Antibody replacements against peptidyl-prolyl cis-trans isomerase-like 4

The target, peptidyl-prolyl cis-trans isomerase-like 4 from Sphingobacteriaceae: MTKLFVVGFPRDMDKTELLELFSLHGLVDLVTVVTDKETDVSLGYGFIHMNDEAGARRAIAALDGAEIDDRKISVRVADNKNAPVAPTPPPVKKKRPRRTF

The starting antibody Fv, numbered sequentially along each chain: VH: QVQLVQSGGEVKKPGASVKVSCKASGYNAGIPNISWVRQAPGQGLEWMGWITRANGATKYAQKVQGRVSMTIDTHTSTANMELRSLRSDDTAVYYCAKGTIHPSDGKLLFSISVWGQGTTVTVSS VL: DVVMTQSPLSLPVTLGQPASISCRSSQSVVDSHGKTYLSWFQQRPGQSPRRLIYKASRRSSGVPDRFSGSGSGTDFTLKISRVEAEDVGVYYCMQSIQEPNTFGGGTKVEIK

Computed backbone of the complex, before any changes:
Amino acid sequence: MTKLFVVGFPRDMDKTELLELFSLHGLVDLVTVVTDKETDVSLGYGFIHMNDEAGARRAIAALDGAEIDDRKISVRVADNKNAPVAPTPPPVKKKRPRRTF
Amino acid sequence: QVQLVQSGGEVKKPGASVKVSCKASGYNAGIPNISWVRQAPGQGLEWMGWITRANGATKYAQKVQGRVSMTIDTHTSTANMELRSLRSDDTAVYYCAKGTIHPSDGKLLFSISVWGQGTTVTVSS
Amino acid sequence: DVVMTQSPLSLPVTLGQPASISCRSSQSVVDSHGKTYLSWFQQRPGQSPRRLIYKASRRSSGVPDRFSGSGSGTDFTLKISRVEAEDVGVYYCMQSIQEPNTFGGGTKVEIK
Repeated sequence: MTKLFVVGFPRDMDKTELLELFSLHGLVDLVTVVTDKETDVSLGYGFIHMNDEAGARRAIAALDGAEIDDRKISVRVADNKNAPVAPTPPPVKKKRPRRTF
Repeated sequence: QVQLVQSGGEVKKPGASVKVSCKASGYNAGIPNISWVRQAPGQGLEWMGWITRANGATKYAQKVQGRVSMTIDTHTSTANMELRSLRSDDTAVYYCAKGTIHPSDGKLLFSISVWGQGTTVTVSS
Repeated sequence: DVVMTQSPLSLPVTLGQPASISCRSSQSVVDSHGKTYLSWFQQRPGQSPRRLIYKASRRSSGVPDRFSGSGSGTDFTLKISRVEAEDVGVYYCMQSIQEPNTFGGGTKVEIK
């Protein structure tokens, strides 16, 4: 499992859209969108847990620097040495890979 | 800010081929996804196809299917479009443009944002 | 293919006055998430196109706020609140809900 940090996506882009996007590159175990605690509004960044390193590398190669809604996104392996201990997240349904166009 | 700079204009005879190049600069991933659009003199815009940066997958407009090839060279940050078996009605300004993506219902939708300066191709006997 | 129909084909305008351009698609350009895939481009004389609006109503970076887009489903409008001399050119709508991406026939904006 490789945890990716994704930044700069449009604030109206939700977990489902991120899951669909990253699933084009490999199996996704978990998607987290960081929101404002008071308003529950997306802050435009989050984390993608890819099932394996190969899928994570494909996702970075394809998506880092890509543009969605005139916004350039950044995708990199997350550094979480100092991450707080969190409750077990709810299961995220994995999407099967779709045919690319 | 990304810029797309295209190769210079060309004059060709019917039956020849033309290759139009499109070099990206100011894009930290090398080269974006590229769409190709053409505009005949005094006419509107006609989509020719797109190519993905990730794996070089292409989609071509039916009107040019079988005569067009699109490639990306990531080492030079350059996209190329080759149109073969030229006809006089292929006379146009050819544009490369930055493709933007949006995932929807398990597929990628391609749109168009930043355009190159255009390459005039004249096909005359 | 999705057919894009623009009106008017020619739009003479007076400086400082509003202008409005219509675009109609032959089918919905809205996805199952409610997102609209319609863009507007400006082509000044002798220049390449420039994107003004995407997703029907969102202005591209650097586009003056006198340009606005609206509409839904199959009917869309580009408005210029106060026309300036630099706004002369041809305007195109484009759908990106499917391939091929298709453009309207264009609306030529001229100063009277």

All structures and outcomes here are computed predictions, not laboratory measurements.

Light Ser60, in CDR-L2, grazes target Asp70. What would you expect from Ser60→Ile? Expect binding roughly unchanged from the starting design. Isoleucine finds no steady partner and the pose shifts. Heavy-chain polar contacts form with target Glu67, Asp69 and Asp70 while others lapse, perhaps an even trade.

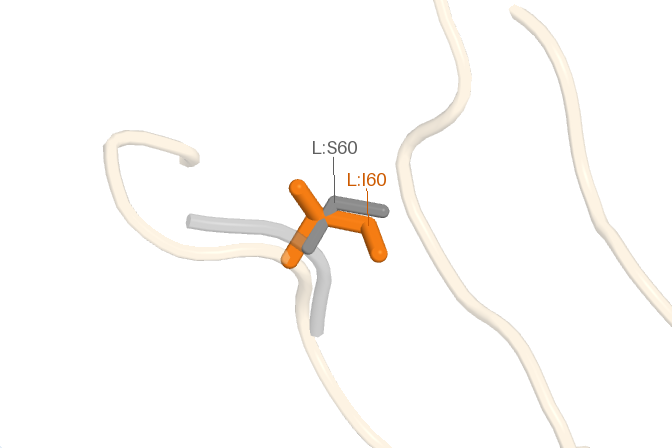
Light Ser60→Ile, with the old side chain gray and the new orange; target residues, blue in these close-ups, are too distant to appear. Dashes in these pictures mark polar contacts in a single prediction; only those that persist from model to model count as bonds in the text.

In CDR-H3, heavy Gly106 brushes target Glu20 and Leu24, and heavy Leu108 rests against Leu24. Do Gly106→Asn and Leu108→Pro together improve binding? No, predicted binding is worse. No reliable pose emerges. Losing glycine's flexibility or adding proline's rigidity could distort the loop, but neither replacement can be blamed alone.

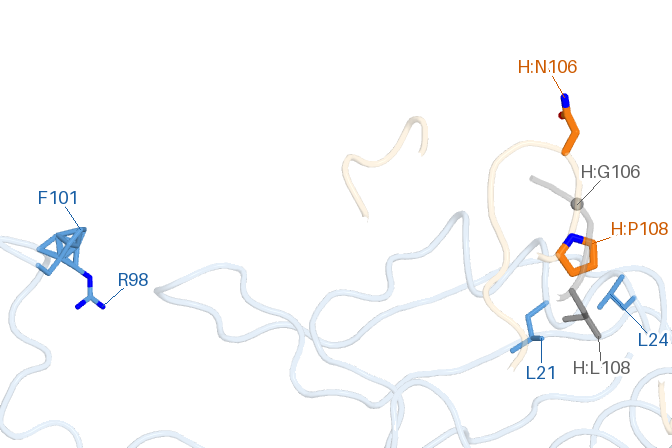
Heavy Gly106→Asn and Leu108→Pro with target Leu21, Leu24, Arg98 and Phe101.

Heavy Phe110, in CDR-H3, has no lasting target contact. Is Phe110→Tyr affinity-enhancing, affinity-reducing or neutral? Affinity-reducing, by prediction. The variant's placement is uncertain, so contacts cannot explain this; the added hydroxyl may disturb packing that supports the loop.

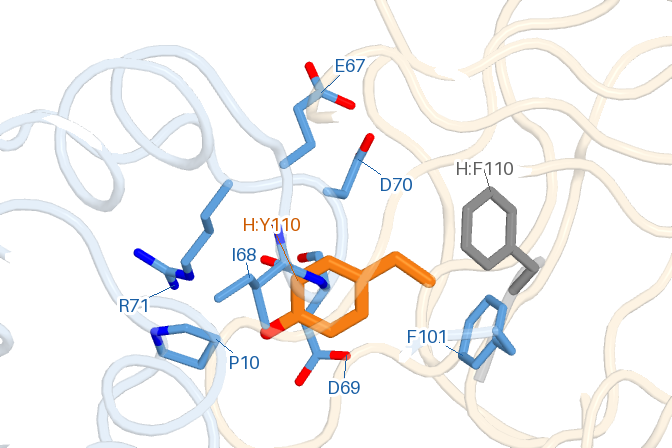
Heavy Phe110→Tyr with target Pro10, Glu67 through Arg71, and Phe101.

Heavy Lys107, also in CDR-H3, lacks a steady partner. Is Lys107→Ile likely to strengthen binding? No, it is predicted to be neutral. Isoleucine only skims target Leu24, probably burying little surface, while heavy His102 switches its hydrogen bond from target Glu17 to Asp69.

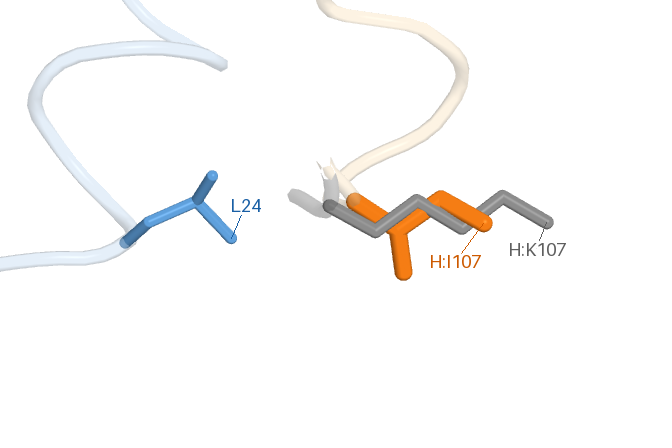
Heavy Lys107→Ile with target Leu24.

This trial returns to heavy Leu108, against target Leu24. Which way does Leu108→Met shift affinity? Upward, in the prediction, making this the best design so far. Methionine still lies against Leu24, and heavy His102 loses its hydrogen bond to target Glu17. A flexible hydrophobic chain may fit this helix well, but the contacts show no clear cause for the gain.

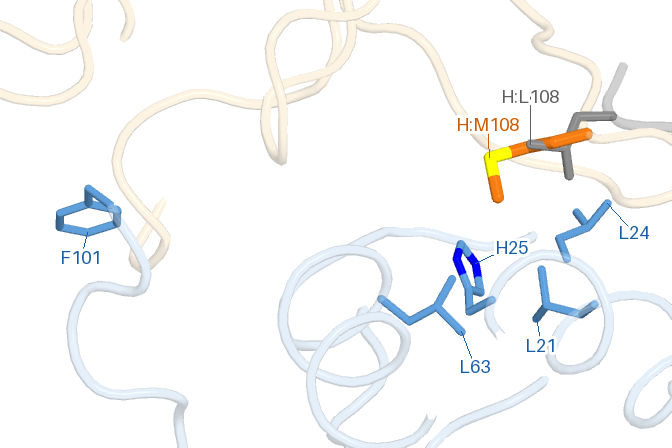
Heavy Leu108→Met with target Leu21, Leu24, His25, Leu63 and Phe101.

Heavy Gly30, in CDR-H1, holds no steady target contact. What would you expect from Gly30→Ile? Expect about the same binding as the best design so far. Isoleucine likewise finds no partner, and heavy Tyr27 loses its hydrogen bond to the backbone of target Gly65, apparently at little cost.

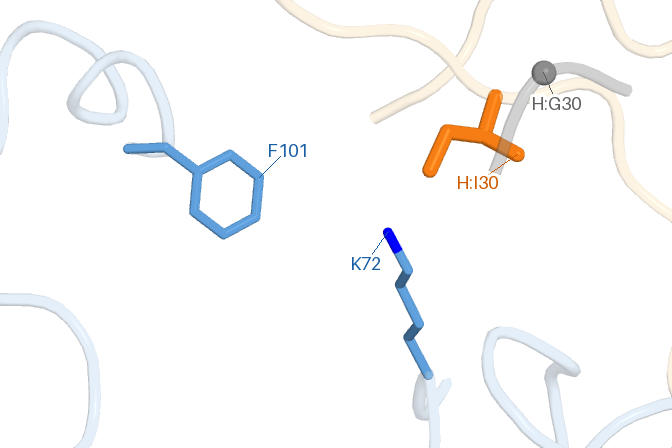
Heavy Gly30→Ile with target Lys72 and Phe101.

Heavy Ser104, in CDR-H3, just reaches target Glu20. Does Ser104→Arg make the antibody bind better? No, predicted binding stays about level. Arginine could in principle pair with the glutamate, but it settles on no target residue.

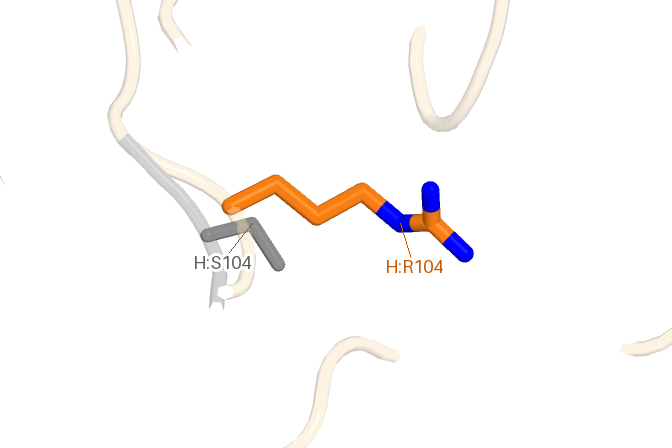
Heavy Ser104→Arg, with no target residue close enough to draw.

Light Arg58, in CDR-L2, forms salt bridges with target Asp12 and Asp69. How would you categorise Arg58→Lys? Affinity-neutral, as modelled. Lysine keeps only the Asp12 bridge, suggesting that positive charge suffices here without arginine's wider reach.

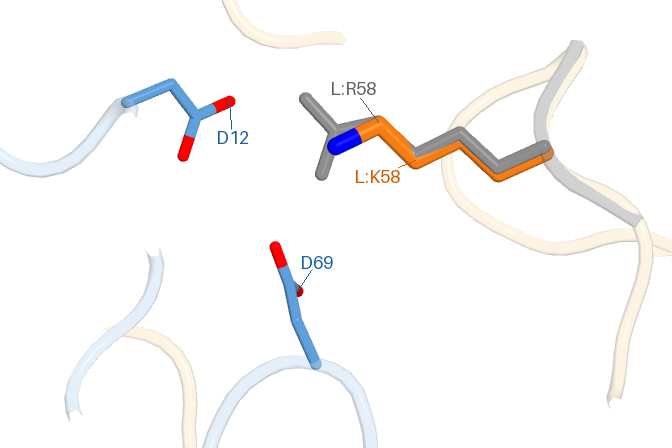
Light Arg58→Lys with target Asp12 and Asp69.

Heavy Ser104 still sits at the edge of target Glu20. Is Ser104→Asn likely to strengthen binding? Yes, the predicted gain is large, and this becomes the best design so far. Asparagine itself only grazes Glu20, but heavy Ile101 now presses against target Ala66 and Ile68, and heavy Pro103 against Glu20. Heavy Ala54 and Met108 lose their packing on target Ala62 and Leu24, respectively. Asparagine suits tight turns, so it may favor a better-fitting loop shape in a way serine and arginine do not.

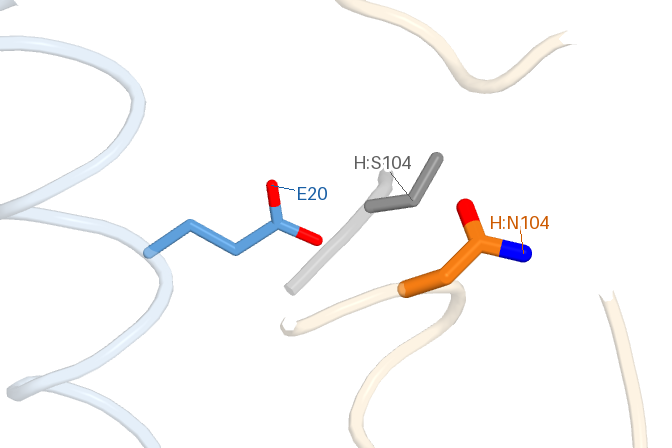
Heavy Ser104→Asn with target Glu20.

Heavy Ile101, in CDR-H3, nestles against target Ala66 and Ile68 and hydrogen-bonds backbone to backbone with Glu67. In which direction does Ile101→Phe move affinity? Sharply downward, by prediction. The complex has no dependable pose. The ring is probably too bulky to fit while the two backbones stay paired.

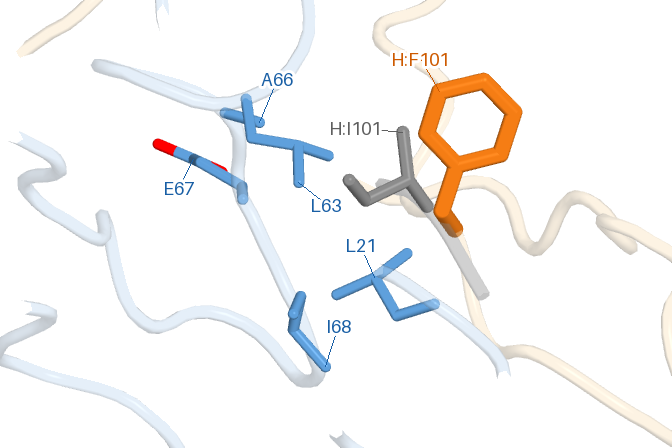
Heavy Ile101→Phe with target Leu21, Leu63, Ala66, Glu67 and Ile68.

In CDR-H3, heavy Pro103 lies against target Glu20 and Leu21, while heavy Asp105 brushes Glu20. What would you expect from Pro103→Val with Asp105→Asn? Expect stronger binding; both are carried into the best design so far. Valine keeps proline's contacts, and the backbones of heavy Asn105 and Gly106 hydrogen-bond to Glu20. Heavy Ala54 and Met108 regain their packing. Removing a negative charge near Glu20 or relaxing the backbone could help, but the trial cannot separate the two.

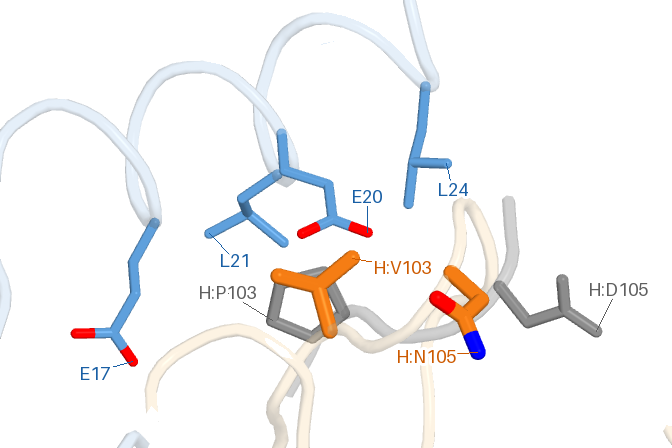
Heavy Pro103→Val and Asp105→Asn with target Glu17, Glu20, Leu21 and Leu24.

Heavy Thr100, in CDR-H3, leans on target Glu67. Does Thr100→Ser improve binding? No, computed binding is about the same. Serine only lightly touches target Glu67, Asp69 and Asp70, so threonine's methyl group seems dispensable.

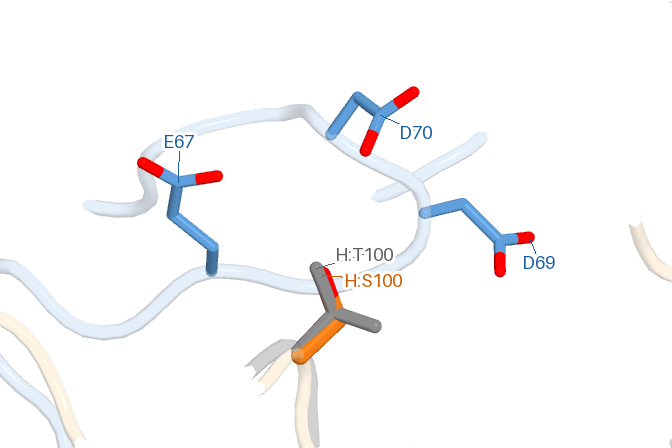
Heavy Thr100→Ser with target Glu67, Asp69 and Asp70.

Heavy Gly30 remains without a steady partner. Does Gly30→Asn enhance affinity, reduce it or leave it alone? It is predicted to leave it alone. Asparagine skims target Lys72, and heavy Arg53 stops packing against target Gly65. As with isoleucine, the position seems too peripheral to matter much.

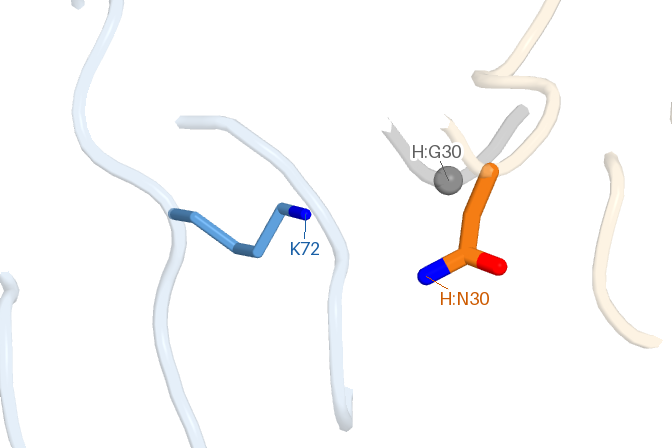
Heavy Gly30→Asn with target Lys72.

Light Asp31, in CDR-L1, sits close to the similarly charged target Glu17. Is Asp31→Ser likely to strengthen binding? Yes, predicted binding improves, giving a new best design so far. Serine makes no steady target contact, so the benefit probably comes from removing repulsion.

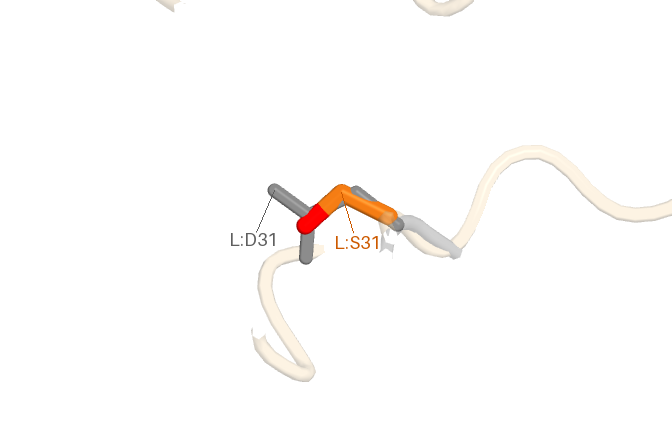
Light Asp31→Ser, with no target residue close enough to draw.

Heavy Met108 rests on target Leu24. Which way does the reversal Met108→Leu shift affinity? Neither way, as modelled. Leucine keeps that contact, and heavy Ile101 picks up packing against target Ala66. Methionine's earlier advantage may have depended on the surrounding loop, which has since changed.

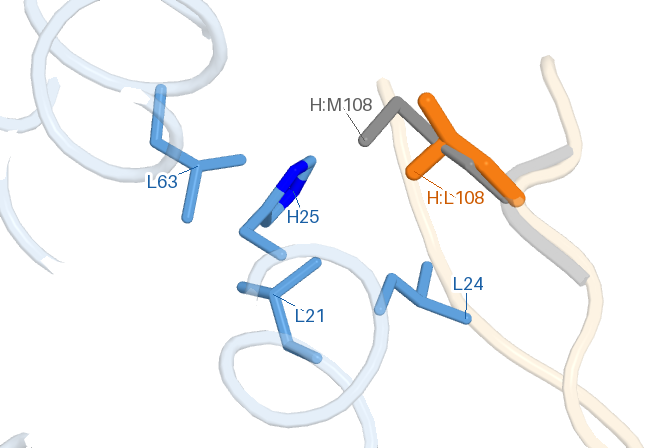
Heavy Met108→Leu with target Leu21, Leu24, His25 and Leu63.

With heavy Met108 still against target Leu24, what would you expect from Met108→Ile? Expect roughly unchanged binding. Isoleucine reaches target Leu21 as well as Leu24, while heavy Arg53 loses its packing on target Gly65. This leucine patch appears to accept several aliphatic shapes.

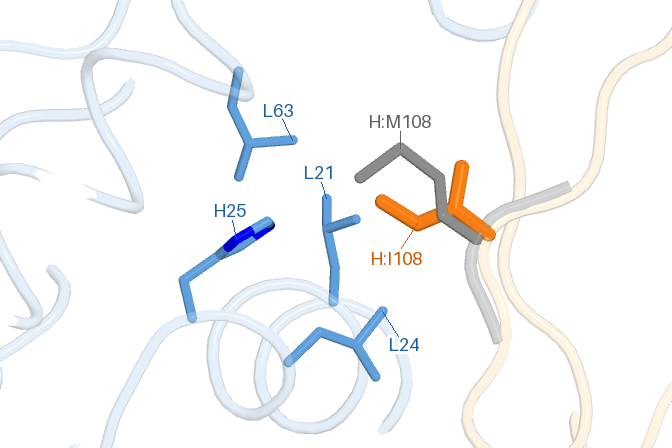
Heavy Met108→Ile with target Leu21, Leu24, His25 and Leu63.

Heavy Arg53, in CDR-H2, hydrogen-bonds to the backbone of target Asp64 and lies against Gly65. Does Arg53→Tyr make binding better? No, predicted binding holds steady. Tyrosine bonds to the backbones of target Asp64 and Ala66 and rests on Ala66, while heavy Tyr27 gains a hydrogen bond to target Glu67. Either long hydrogen-bonding side chain seems to serve.

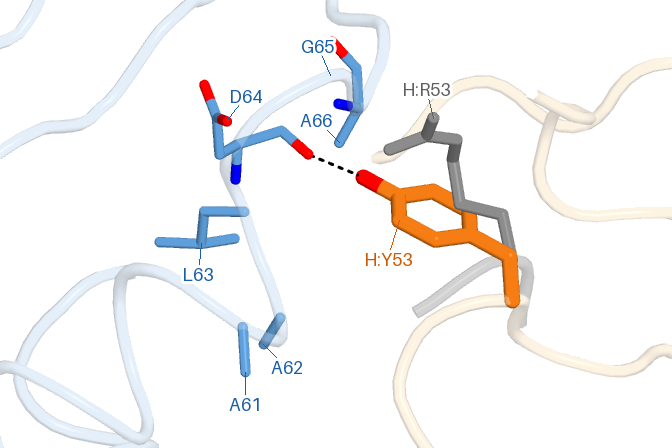
Heavy Arg53→Tyr with target Ala61 through Ala66.

Heavy Gly106 hydrogen-bonds through its backbone to target Glu20. How would you categorise Gly106→Ala? Affinity-neutral, by prediction. The bond survives, so there seems to be room for a methyl group.

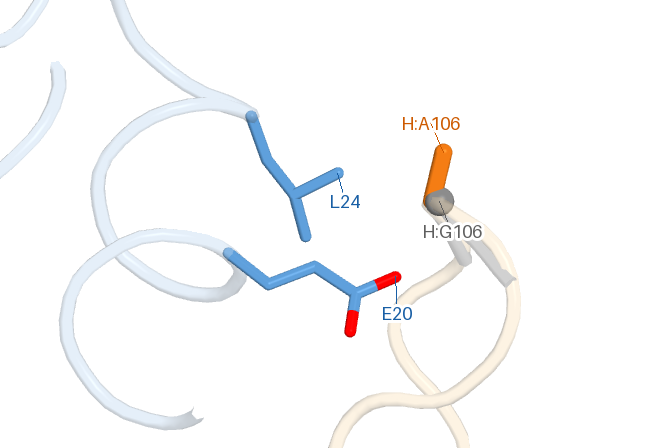
Heavy Gly106→Ala with target Glu20 and Leu24.

The overall best design carries heavy Pro103→Val, Ser104→Asn, Asp105→Asn and Leu108→Met, plus light Asp31→Ser. It has a confidently modelled interface and is predicted to bind far better than the start.

Its sequence is: VH: QVQLVQSGGEVKKPGASVKVSCKASGYNAGIPNISWVRQAPGQGLEWMGWITRANGATKYAQKVQGRVSMTIDTHTSTANMELRSLRSDDTAVYYCAKGTIHVNNGKMLFSISVWGQGTTVTVSS VL: DVVMTQSPLSLPVTLGQPASISCRSSQSVVSSHGKTYLSWFQQRPGQSPRRLIYKASRRSSGVPDRFSGSGSGTDFTLKISRVEAEDVGVYYCMQSIQEPNTFGGGTKVEIK

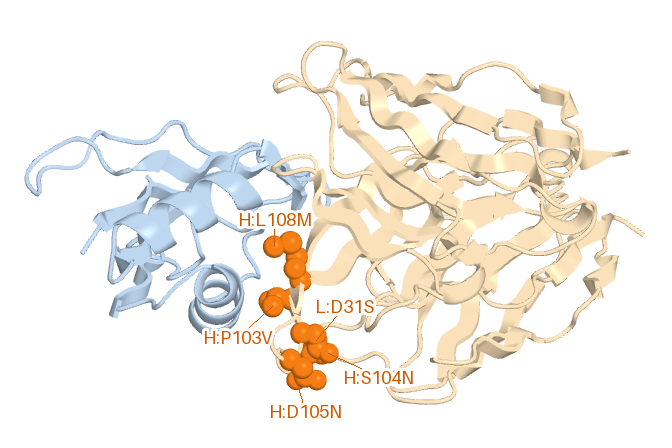
The final complex, with the target pale blue, the antibody pale orange and side chains that differ from the start as orange spheres.

The predictions favor an interface centered on CDR-H3. Heavy 101 suits isoleucine, which packs against target Ile68 and pairs its backbone with Glu67. Heavy Val103 covers target Glu20 and Leu21, while heavy 108 suits methionine, leucine or isoleucine against Leu24. Between them, the predictions prefer asparagine at heavy 104, accept it at 105 alongside Val103, and allow glycine or alanine at 106, with the backbones of 105 and 106 bonding to target Glu20.

Around this core, the modelled interface answers target acids with positive charge: heavy Lys98 meets Glu67, light Lys35 meets Asp12 and Glu17, light Arg51 meets Asp70, and light Lys55 and Arg58 meet Asp12 and Asp69. Of these, only Arg58 is varied, and lysine serves there too. Heavy Tyr27 and either arginine or tyrosine at heavy 53 bond to the target backbone around Asp64 to Ala66.

The predictions disfavor an acid at light 31 beside target Glu17, phenylalanine at heavy 101, tyrosine at heavy 110, and heavy Asn106 combined with Pro108. Extra hydrophobic bulk at the margins, at heavy 30, heavy 107 or light 60, brings no predicted gain.